Fitting an antibody Fv to a phage envelope protein

The site posed a problem of mixed chemistry: leucine, methionine and phenylalanine side chains lay among lysines and glutamates, so a binder had to cover greasy surface while accommodating both kinds of charge. The target was a phage envelope protein from Lactococcus, possibly a single domain of it. All structures and binding outcomes described here were predicted by computer, not measured.

Target sequence: MKLLNNLKNAMSKSEKVRPKIGGFPYLAECLREEGFTKNTWYLPSGDSFYFTKEGSLVIPGKPLIEDITTYPPYSEEKLISALRTDQSGETTFLEFLMNTWKSGIVKYEVNFIERYIIYYGADGETYKETYPAVEIN

Starting Fv: VH: EVKLVESGGGLVKPGGSLKLSCAASGFFFDYFDMSWVRQTPEKRLEWVATISKNGFGTYSLDSVKGRFTFFRDNARNTLYLQMSSLRSEDTAMYFCSRDDEVRGLQYWGQGTLVTVSS VL: DVLMTQTPLSLPVGLGDQASISCRSSQSLEYNGGINFLEWYLQKPGQSPKLLIYKASRRASGVPDRFSGSGSGTDFTLKISRVEAEDLGVYYCFQSYHDPYTFGGGTKLEIK

Numbering ran sequentially along each chain rather than by an antibody scheme. Binder residues are marked heavy-chain or light-chain, and all others belong to the target. In the starting model, CDR-H1 lay against the target's Lys62, Leu64 and the helix bearing Phe93 and Leu94, while CDR-H2 reached the N-terminal helix. CDR-H3 and CDR-L2 met the stretch from Gly89 to Glu95, and CDR-L1 and CDR-L3 met the loop around Lys20.

The heavy-chain D33P and light-chain R58Y edits were predicted to compromise affinity. Proline removed a negative charge near the target's Glu15 but made no lasting contact. In CDR-L2, tyrosine gave up the arginine's salt bridge to target Glu90, a loss that may have outweighed any relief from repulsion.

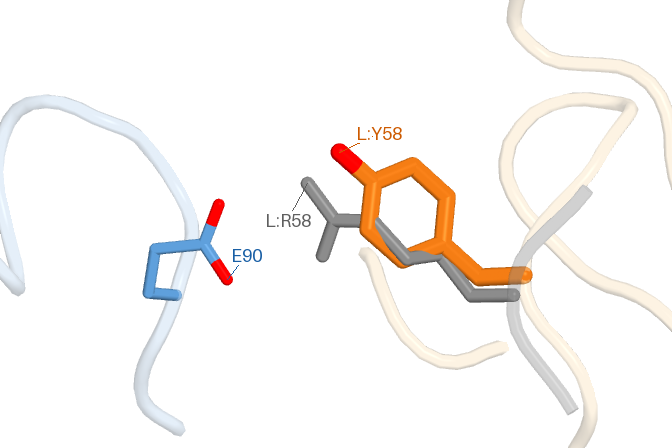
Light-chain R58Y beside target Glu90, with the old side chain gray, the new one orange and the target blue. Here and below, any dashes link polar atoms that lie close in one sampled model; the text counts only contacts that most of the models share.

With heavy-chain D30S+D33G+N54Y+V102M, binding was expected to fall sharply below that of the best design so far, still the starting Fv. Heavy-chain Tyr54 settled against the target's Met11, and heavy-chain Met102 reached beyond Gly89 to Lys20 and Ile21. However, serine lost the aspartate's salt bridge to target Lys62, and hydrogen bonds from heavy-chain Asn77 to Lys62 and light-chain Ser96 to Lys20 disappeared. The added packing apparently did not compensate.

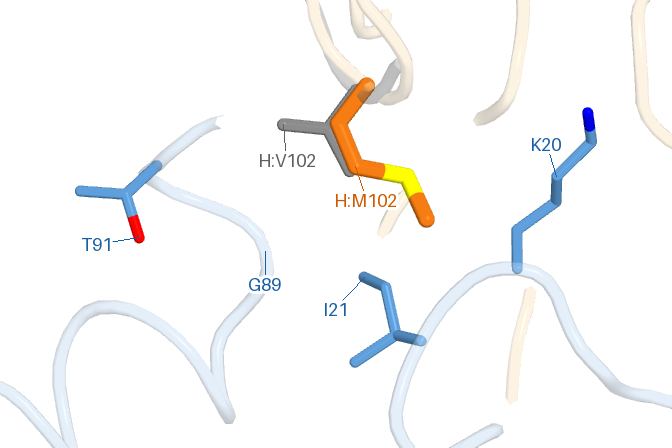
Heavy-chain V102M with target Lys20, Ile21, Gly89 and Thr91.

Relative to the best design so far, heavy-chain F56Y and light-chain R58W seemed to disfavor complex formation in the model. Tyrosine kept the phenylalanine's contacts with target Leu4, Leu7, Lys8, Met11 and Ile59, though it brought a hydroxyl to a largely nonpolar patch. Tryptophan did not engage the target, and Glu90 lost its salt bridges to both light-chain Arg58 and Lys55, a plausible source of the decline.

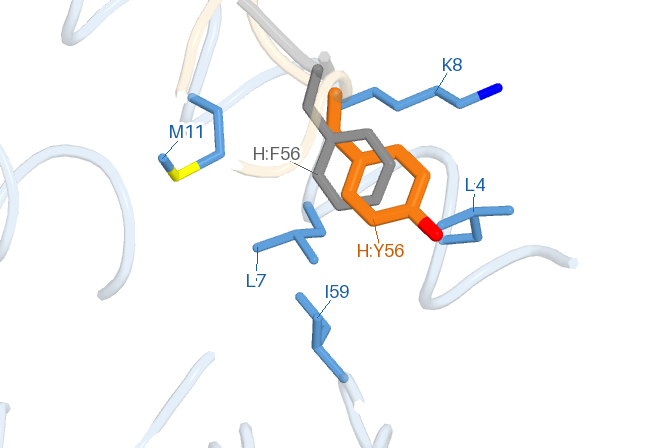
Heavy-chain F56Y with target Leu4, Leu7, Lys8, Met11 and Ile59.

The heavy-chain S52Y and light-chain R58H edits lowered predicted affinity. Tyrosine lay against target Glu15, which serine had only grazed. Histidine, shorter than arginine and mostly neutral, scarcely reached target Glu90, and light-chain Lys55 lost its hydrogen bond to the Gly89 backbone. Again the decline accompanied a looser hold on this loop.

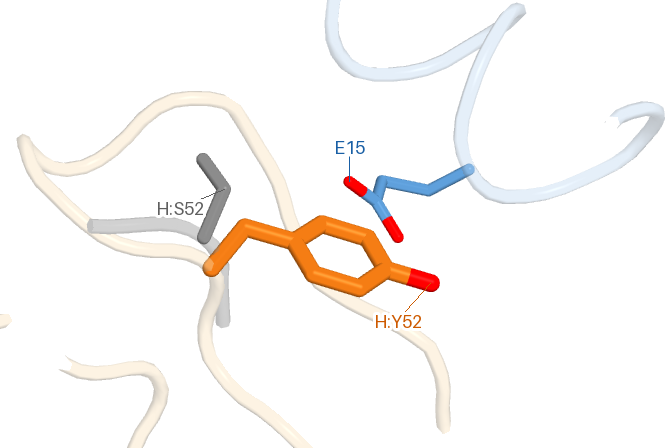
Heavy-chain S52Y beside target Glu15.

With heavy-chain F32W and light-chain Y31P, binding was expected to stay about level. The larger heavy-chain ring moved from target Leu94 to Thr92. Proline abandoned the tyrosine's packing on target Pro19 and Ile21 and its hydrogen bond to the Ile21 backbone. New contacts from heavy-chain Val102 to Glu90, Thr91 and Thr92 may have balanced this. Neither edit was kept.

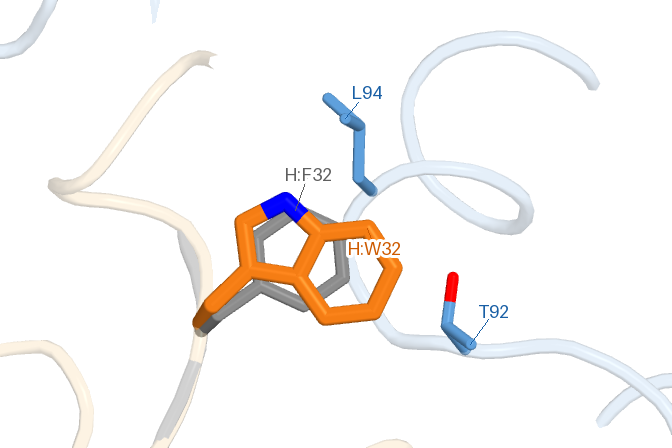
Heavy-chain F32W with target Thr92 and Leu94.

Heavy-chain F28W+Y31F appeared to strongly disfavor the modelled complex. Tryptophan rested on target Leu94 as its predecessor had. Heavy-chain Phe31 still touched Leu64, Leu94 and Leu97 but, lacking a hydroxyl, lost the hydrogen bond to the Lys62 backbone, along with packing on Lys62 and Phe93. The hydroxyl may have anchored the ring in this hydrophobic cluster, although the added bulk of heavy-chain Trp28 could also have mattered.

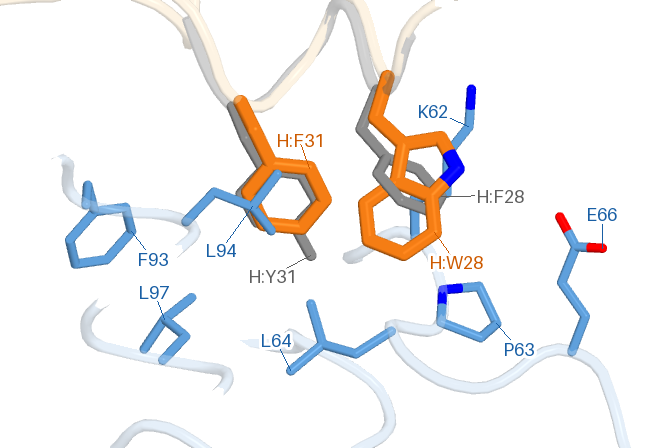
Heavy-chain Y31F and F28W with target Lys62, Leu64, Phe93, Leu94 and Leu97.

The heavy-chain F56N+D100S edits severely compromised predicted affinity. No reliable pose emerged, so the new contacts could not be read. Heavy-chain Asp100 had only brushed target Thr92, whereas heavy-chain Phe56 had covered the nonpolar face of the N-terminal helix. Putting a small polar amide on that face was the likelier cause.

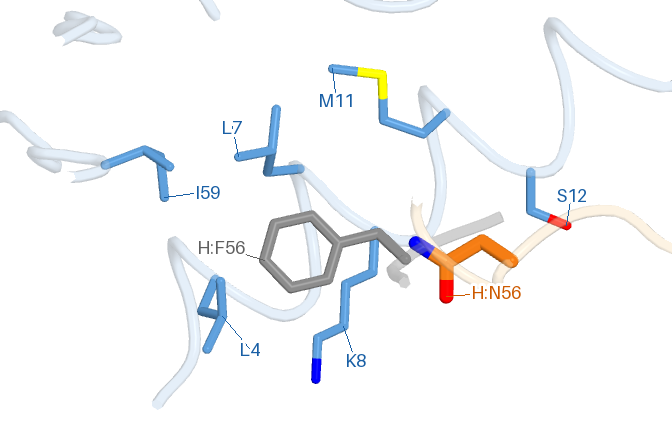
Heavy-chain F56N with target Leu4, Leu7, Lys8, Met11, Ser12 and Ile59.

For heavy-chain D30I+G57E with light-chain R58T+S96Y, binding was expected to decrease greatly. This variant could not be placed with confidence either. It removed side chains that had formed salt bridges with target Lys62 and Glu90 and a hydrogen bond with Lys20. It also put a glutamate where glycine had skirted Met11, Ser12 and Glu15, risking crowding and repulsion. These effects could not be separated.

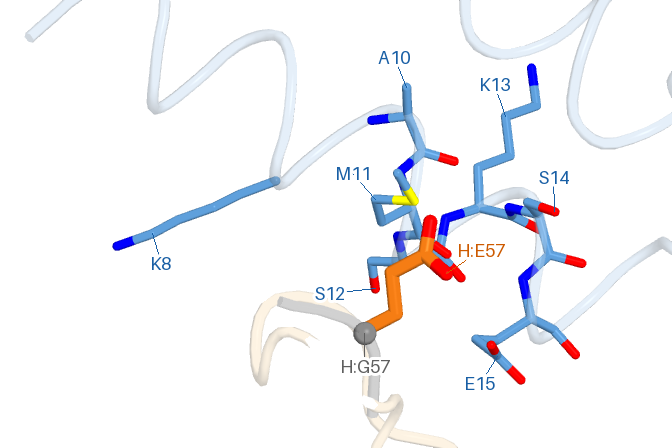
Heavy-chain G57E, laid onto the earlier design's pose, with target Met11, Ser12, Glu15 and their neighbors.

Relative to the best design so far, heavy-chain K53M and light-chain Y101R seemed to favor complex formation in the model. Methionine packed on target Phe93 as lysine had, but without a charge, which probably suited the aromatic ring better. The light-chain arginine found no steady partner where tyrosine had grazed Lys20. Target Lys62 lost its salt bridge to heavy-chain Asp30 and its hydrogen bond to heavy-chain Asn77, so the contacts did not fully explain the gain. Both edits were carried forward.

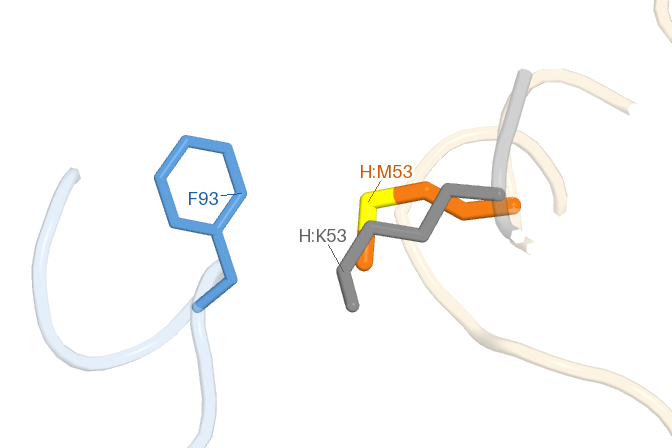
Heavy-chain K53M beside target Phe93.

The heavy-chain F28L+N54Y edits boosted predicted affinity further. Leucine kept the contact with target Leu94, and tyrosine reached Ile59 where asparagine had only skimmed Met11. Target Lys62 regained its salt bridge to heavy-chain Asp30 and picked up a backbone hydrogen bond with heavy-chain Asn74. Wider nonpolar coverage may have helped, but N54Y had also appeared in a much poorer variant, so its value may have depended on context. This became the best design so far.

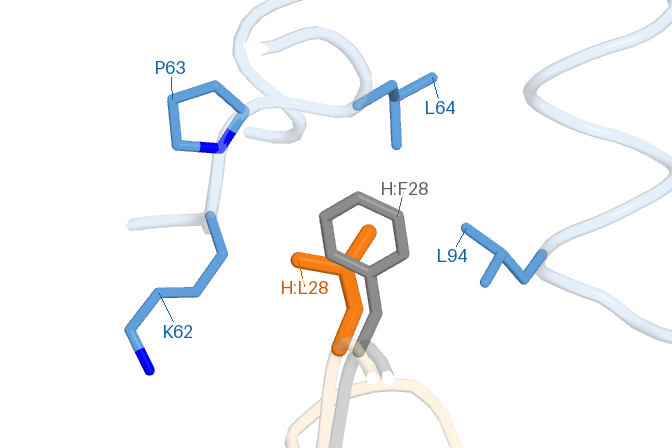
Heavy-chain F28L with target Lys62, Pro63, Leu64 and Leu94.

With heavy-chain D30Q+F56L+R103Y and light-chain R58Y, binding was expected to decrease. Glutamine hydrogen-bonded to the target's Pro60 backbone, and heavy-chain Tyr103 to Glu95, but the salt bridges to Lys62, Glu95 and Glu90 made by the replaced residues were gone. Leucine kept only target Lys8 from the phenylalanine's patch. Neutral contacts and a new bridge from heavy-chain Glu101 to Arg18 apparently fell short of covering these losses.

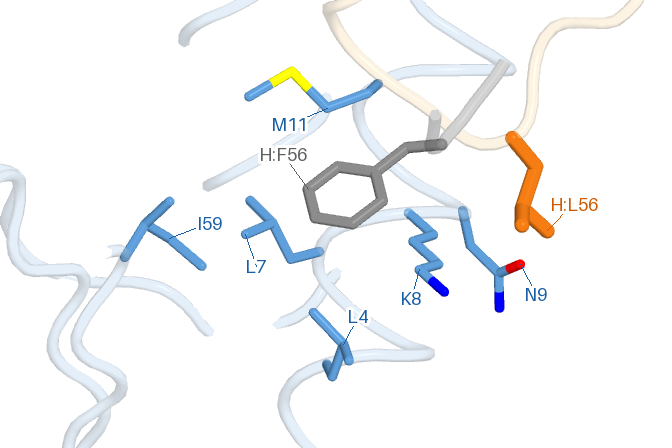
Heavy-chain F56L with target Leu4, Leu7, Lys8, Met11 and Ile59.

Heavy-chain F56L+E101R seemed to leave predicted complex formation unaffected. This time leucine sat on target Leu7 and Met11, preserving part of the hydrophobic contact. Arginine exchanged the glutamate's contacts with Thr92 and the Phe93 backbone for a salt bridge to Glu15, while approaching the positive Arg18. Gains and losses may have cancelled, and the edits were not kept.

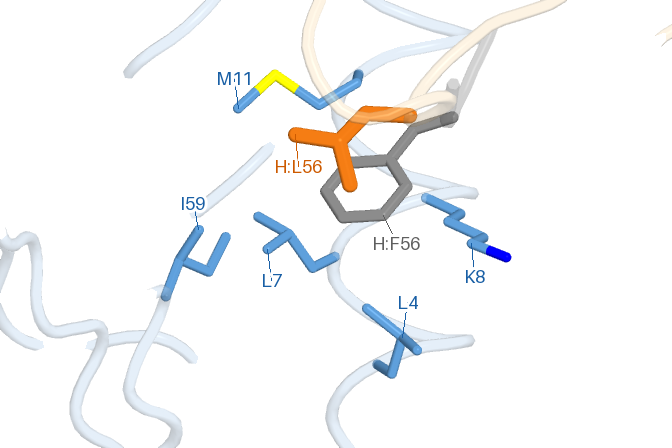
Heavy-chain F56L with target Leu4, Leu7, Lys8, Met11 and Ile59.

The heavy-chain Y31F+Y59L and light-chain Y31H+Y97V edits compromised predicted affinity. Heavy-chain Phe31 gained target Trp41 and Phe93 but again lost the bond to the Lys62 backbone. Heavy-chain Leu59 withdrew from Glu15, and light-chain Val97 from Lys20. Histidine bonded to the Lys20 backbone where tyrosine had bonded to that of Ile21. Extra hydrophobic contact did not seem to replace the heavy-chain hydroxyl, though the smaller side chains may have shared the blame.

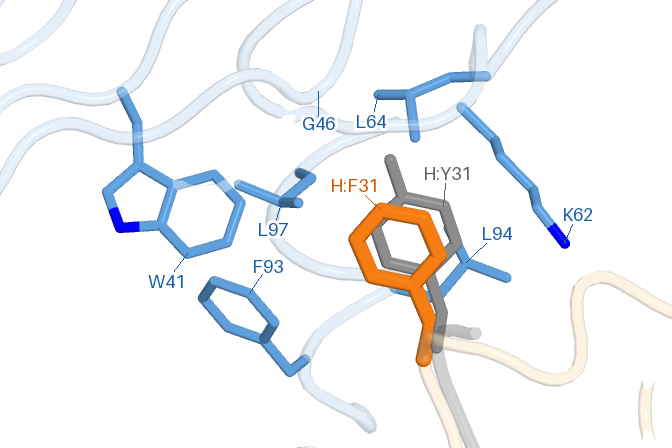
Heavy-chain Y31F with target Trp41, Lys62, Leu64, Phe93, Leu94 and Leu97.

With heavy-chain D33G+G57S and light-chain S96T+Y97L, binding was expected to increase over the best design so far. Serine packed against target Ser12 and Glu15, where glycine had made no steady contact. Heavy-chain Gly33 touched nothing but removed an acid that had sometimes approached Glu15. Threonine and leucine preserved the backbone hydrogen bond and packing at target Lys20, whose backbone also gained a bond from light-chain Tyr31. A closer fit around Glu15 and Lys20 was a plausible explanation, and all four edits were carried forward.

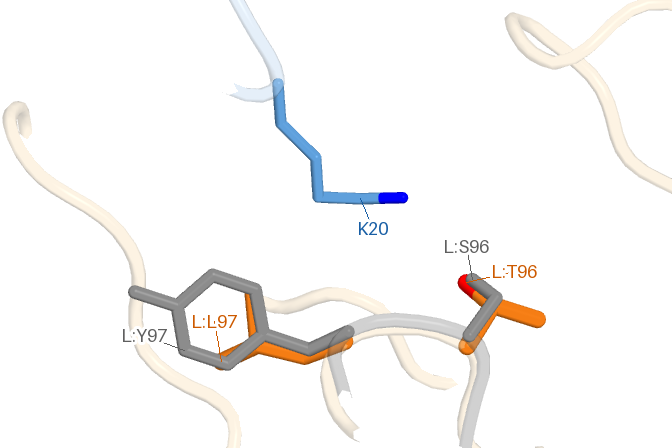
Light-chain S96T and Y97L beside target Lys20.

Relative to that design, heavy-chain Y31D+Y59F seemed to strongly disfavor the modelled complex. Aspartate retained only target Leu94 from the tyrosine's cluster and lost the bond to the Lys62 backbone. A short, charged side chain was probably a poor match for these leucines. Heavy-chain Phe59 packed on Glu15 and Lys16 but could no longer hydrogen-bond to the Glu15 backbone.

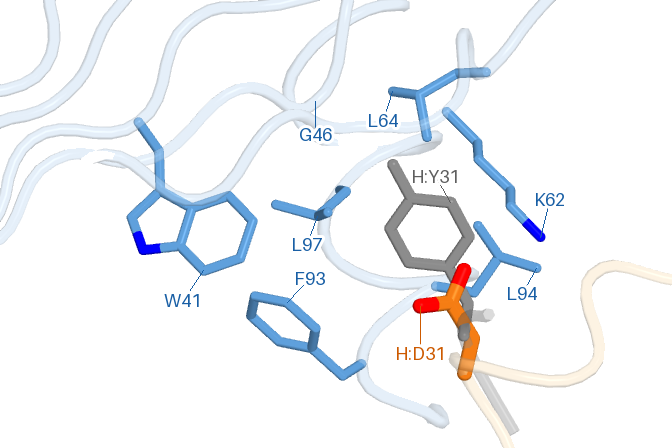
Heavy-chain Y31D with target Trp41, Lys62, Leu64, Phe93, Leu94 and Leu97.

The heavy-chain S57T+R103N edits left predicted affinity about the same. Threonine kept the serine's packing and added a hydrogen bond to target Ser12, while asparagine surrendered the salt bridge to Glu95. Either the changes offset each other or that bridge contributed little. Neither edit was kept.

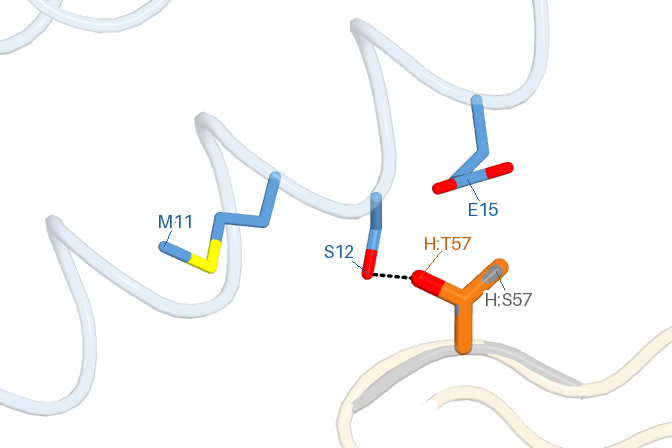
Heavy-chain S57T with target Met11, Ser12 and Glu15.

With heavy-chain D30E+Y54V+Y59F+R103H, binding was expected to decrease. Glutamate preserved the salt bridge to target Lys62, but valine lost the tyrosine's contacts with Met11 and Ile59, and phenylalanine again lacked the bond to the Glu15 backbone. Histidine hardly reached Glu95, and heavy-chain Tyr31 slipped from Lys62 and Leu97. Since losing the Glu95 bridge had been tolerated before, the missing packing and hydroxyl were the likelier causes.

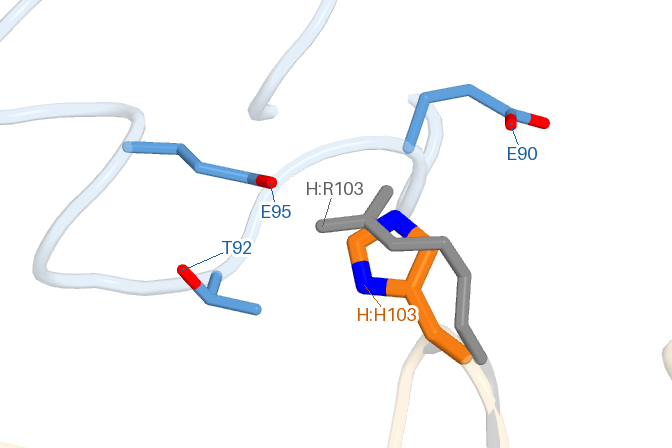
Heavy-chain R103H with target Glu90, Thr92 and Glu95.

The best design overall carried heavy-chain F28L+D33G+K53M+N54Y+G57S and light-chain S96T+Y97L+Y101R. It was predicted to bind far better than the starting Fv, and its interface was modelled with confidence.

Final Fv: VH: EVKLVESGGGLVKPGGSLKLSCAASGFLFDYFGMSWVRQTPEKRLEWVATISMYGFSTYSLDSVKGRFTFFRDNARNTLYLQMSSLRSEDTAMYFCSRDDEVRGLQYWGQGTLVTVSS VL: DVLMTQTPLSLPVGLGDQASISCRSSQSLEYNGGINFLEWYLQKPGQSPKLLIYKASRRASGVPDRFSGSGSGTDFTLKISRVEAEDLGVYYCFQTLHDPRTFGGGTKLEIK

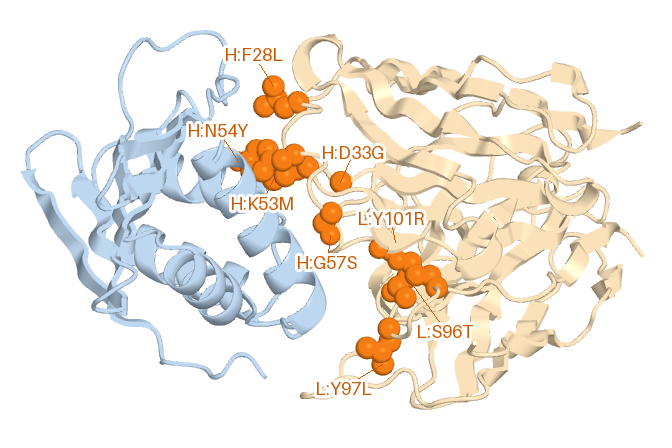
The whole final complex, with the target pale blue, the binder pale orange and side chains that differ from the start as orange spheres.

Because edits always came in groups, the preferences of single positions remained inferences. The predictions favored heavy-chain Tyr31, with its ring among target Leu64, Phe93, Leu94 and Leu97 and its hydroxyl available to the Lys62 backbone, flanked by nonpolar heavy-chain Leu28 and Met53. Against the N-terminal helix they favored a hydrophobe at heavy-chain 56, preferably phenylalanine, tyrosines at heavy-chain 54 and 59, and a small serine or threonine at heavy-chain 57. At target Lys20, light-chain Thr96 and Leu97 supplied a backbone hydrogen bond and packing.

Among the charges, the predictions favored light-chain Arg58 opposite target Glu90, since every variant that replaced it fared worse. An acid at heavy-chain 30 suited Lys62, although its salt bridge was not indispensable, and heavy-chain 101 and 103 appeared more tolerant. The changes they argued against were removing the hydroxyl or ring of heavy-chain Tyr31, putting a small polar residue at heavy-chain 56, trimming the heavy-chain tyrosines at 54 and 59, and leaving Glu90 without its arginine.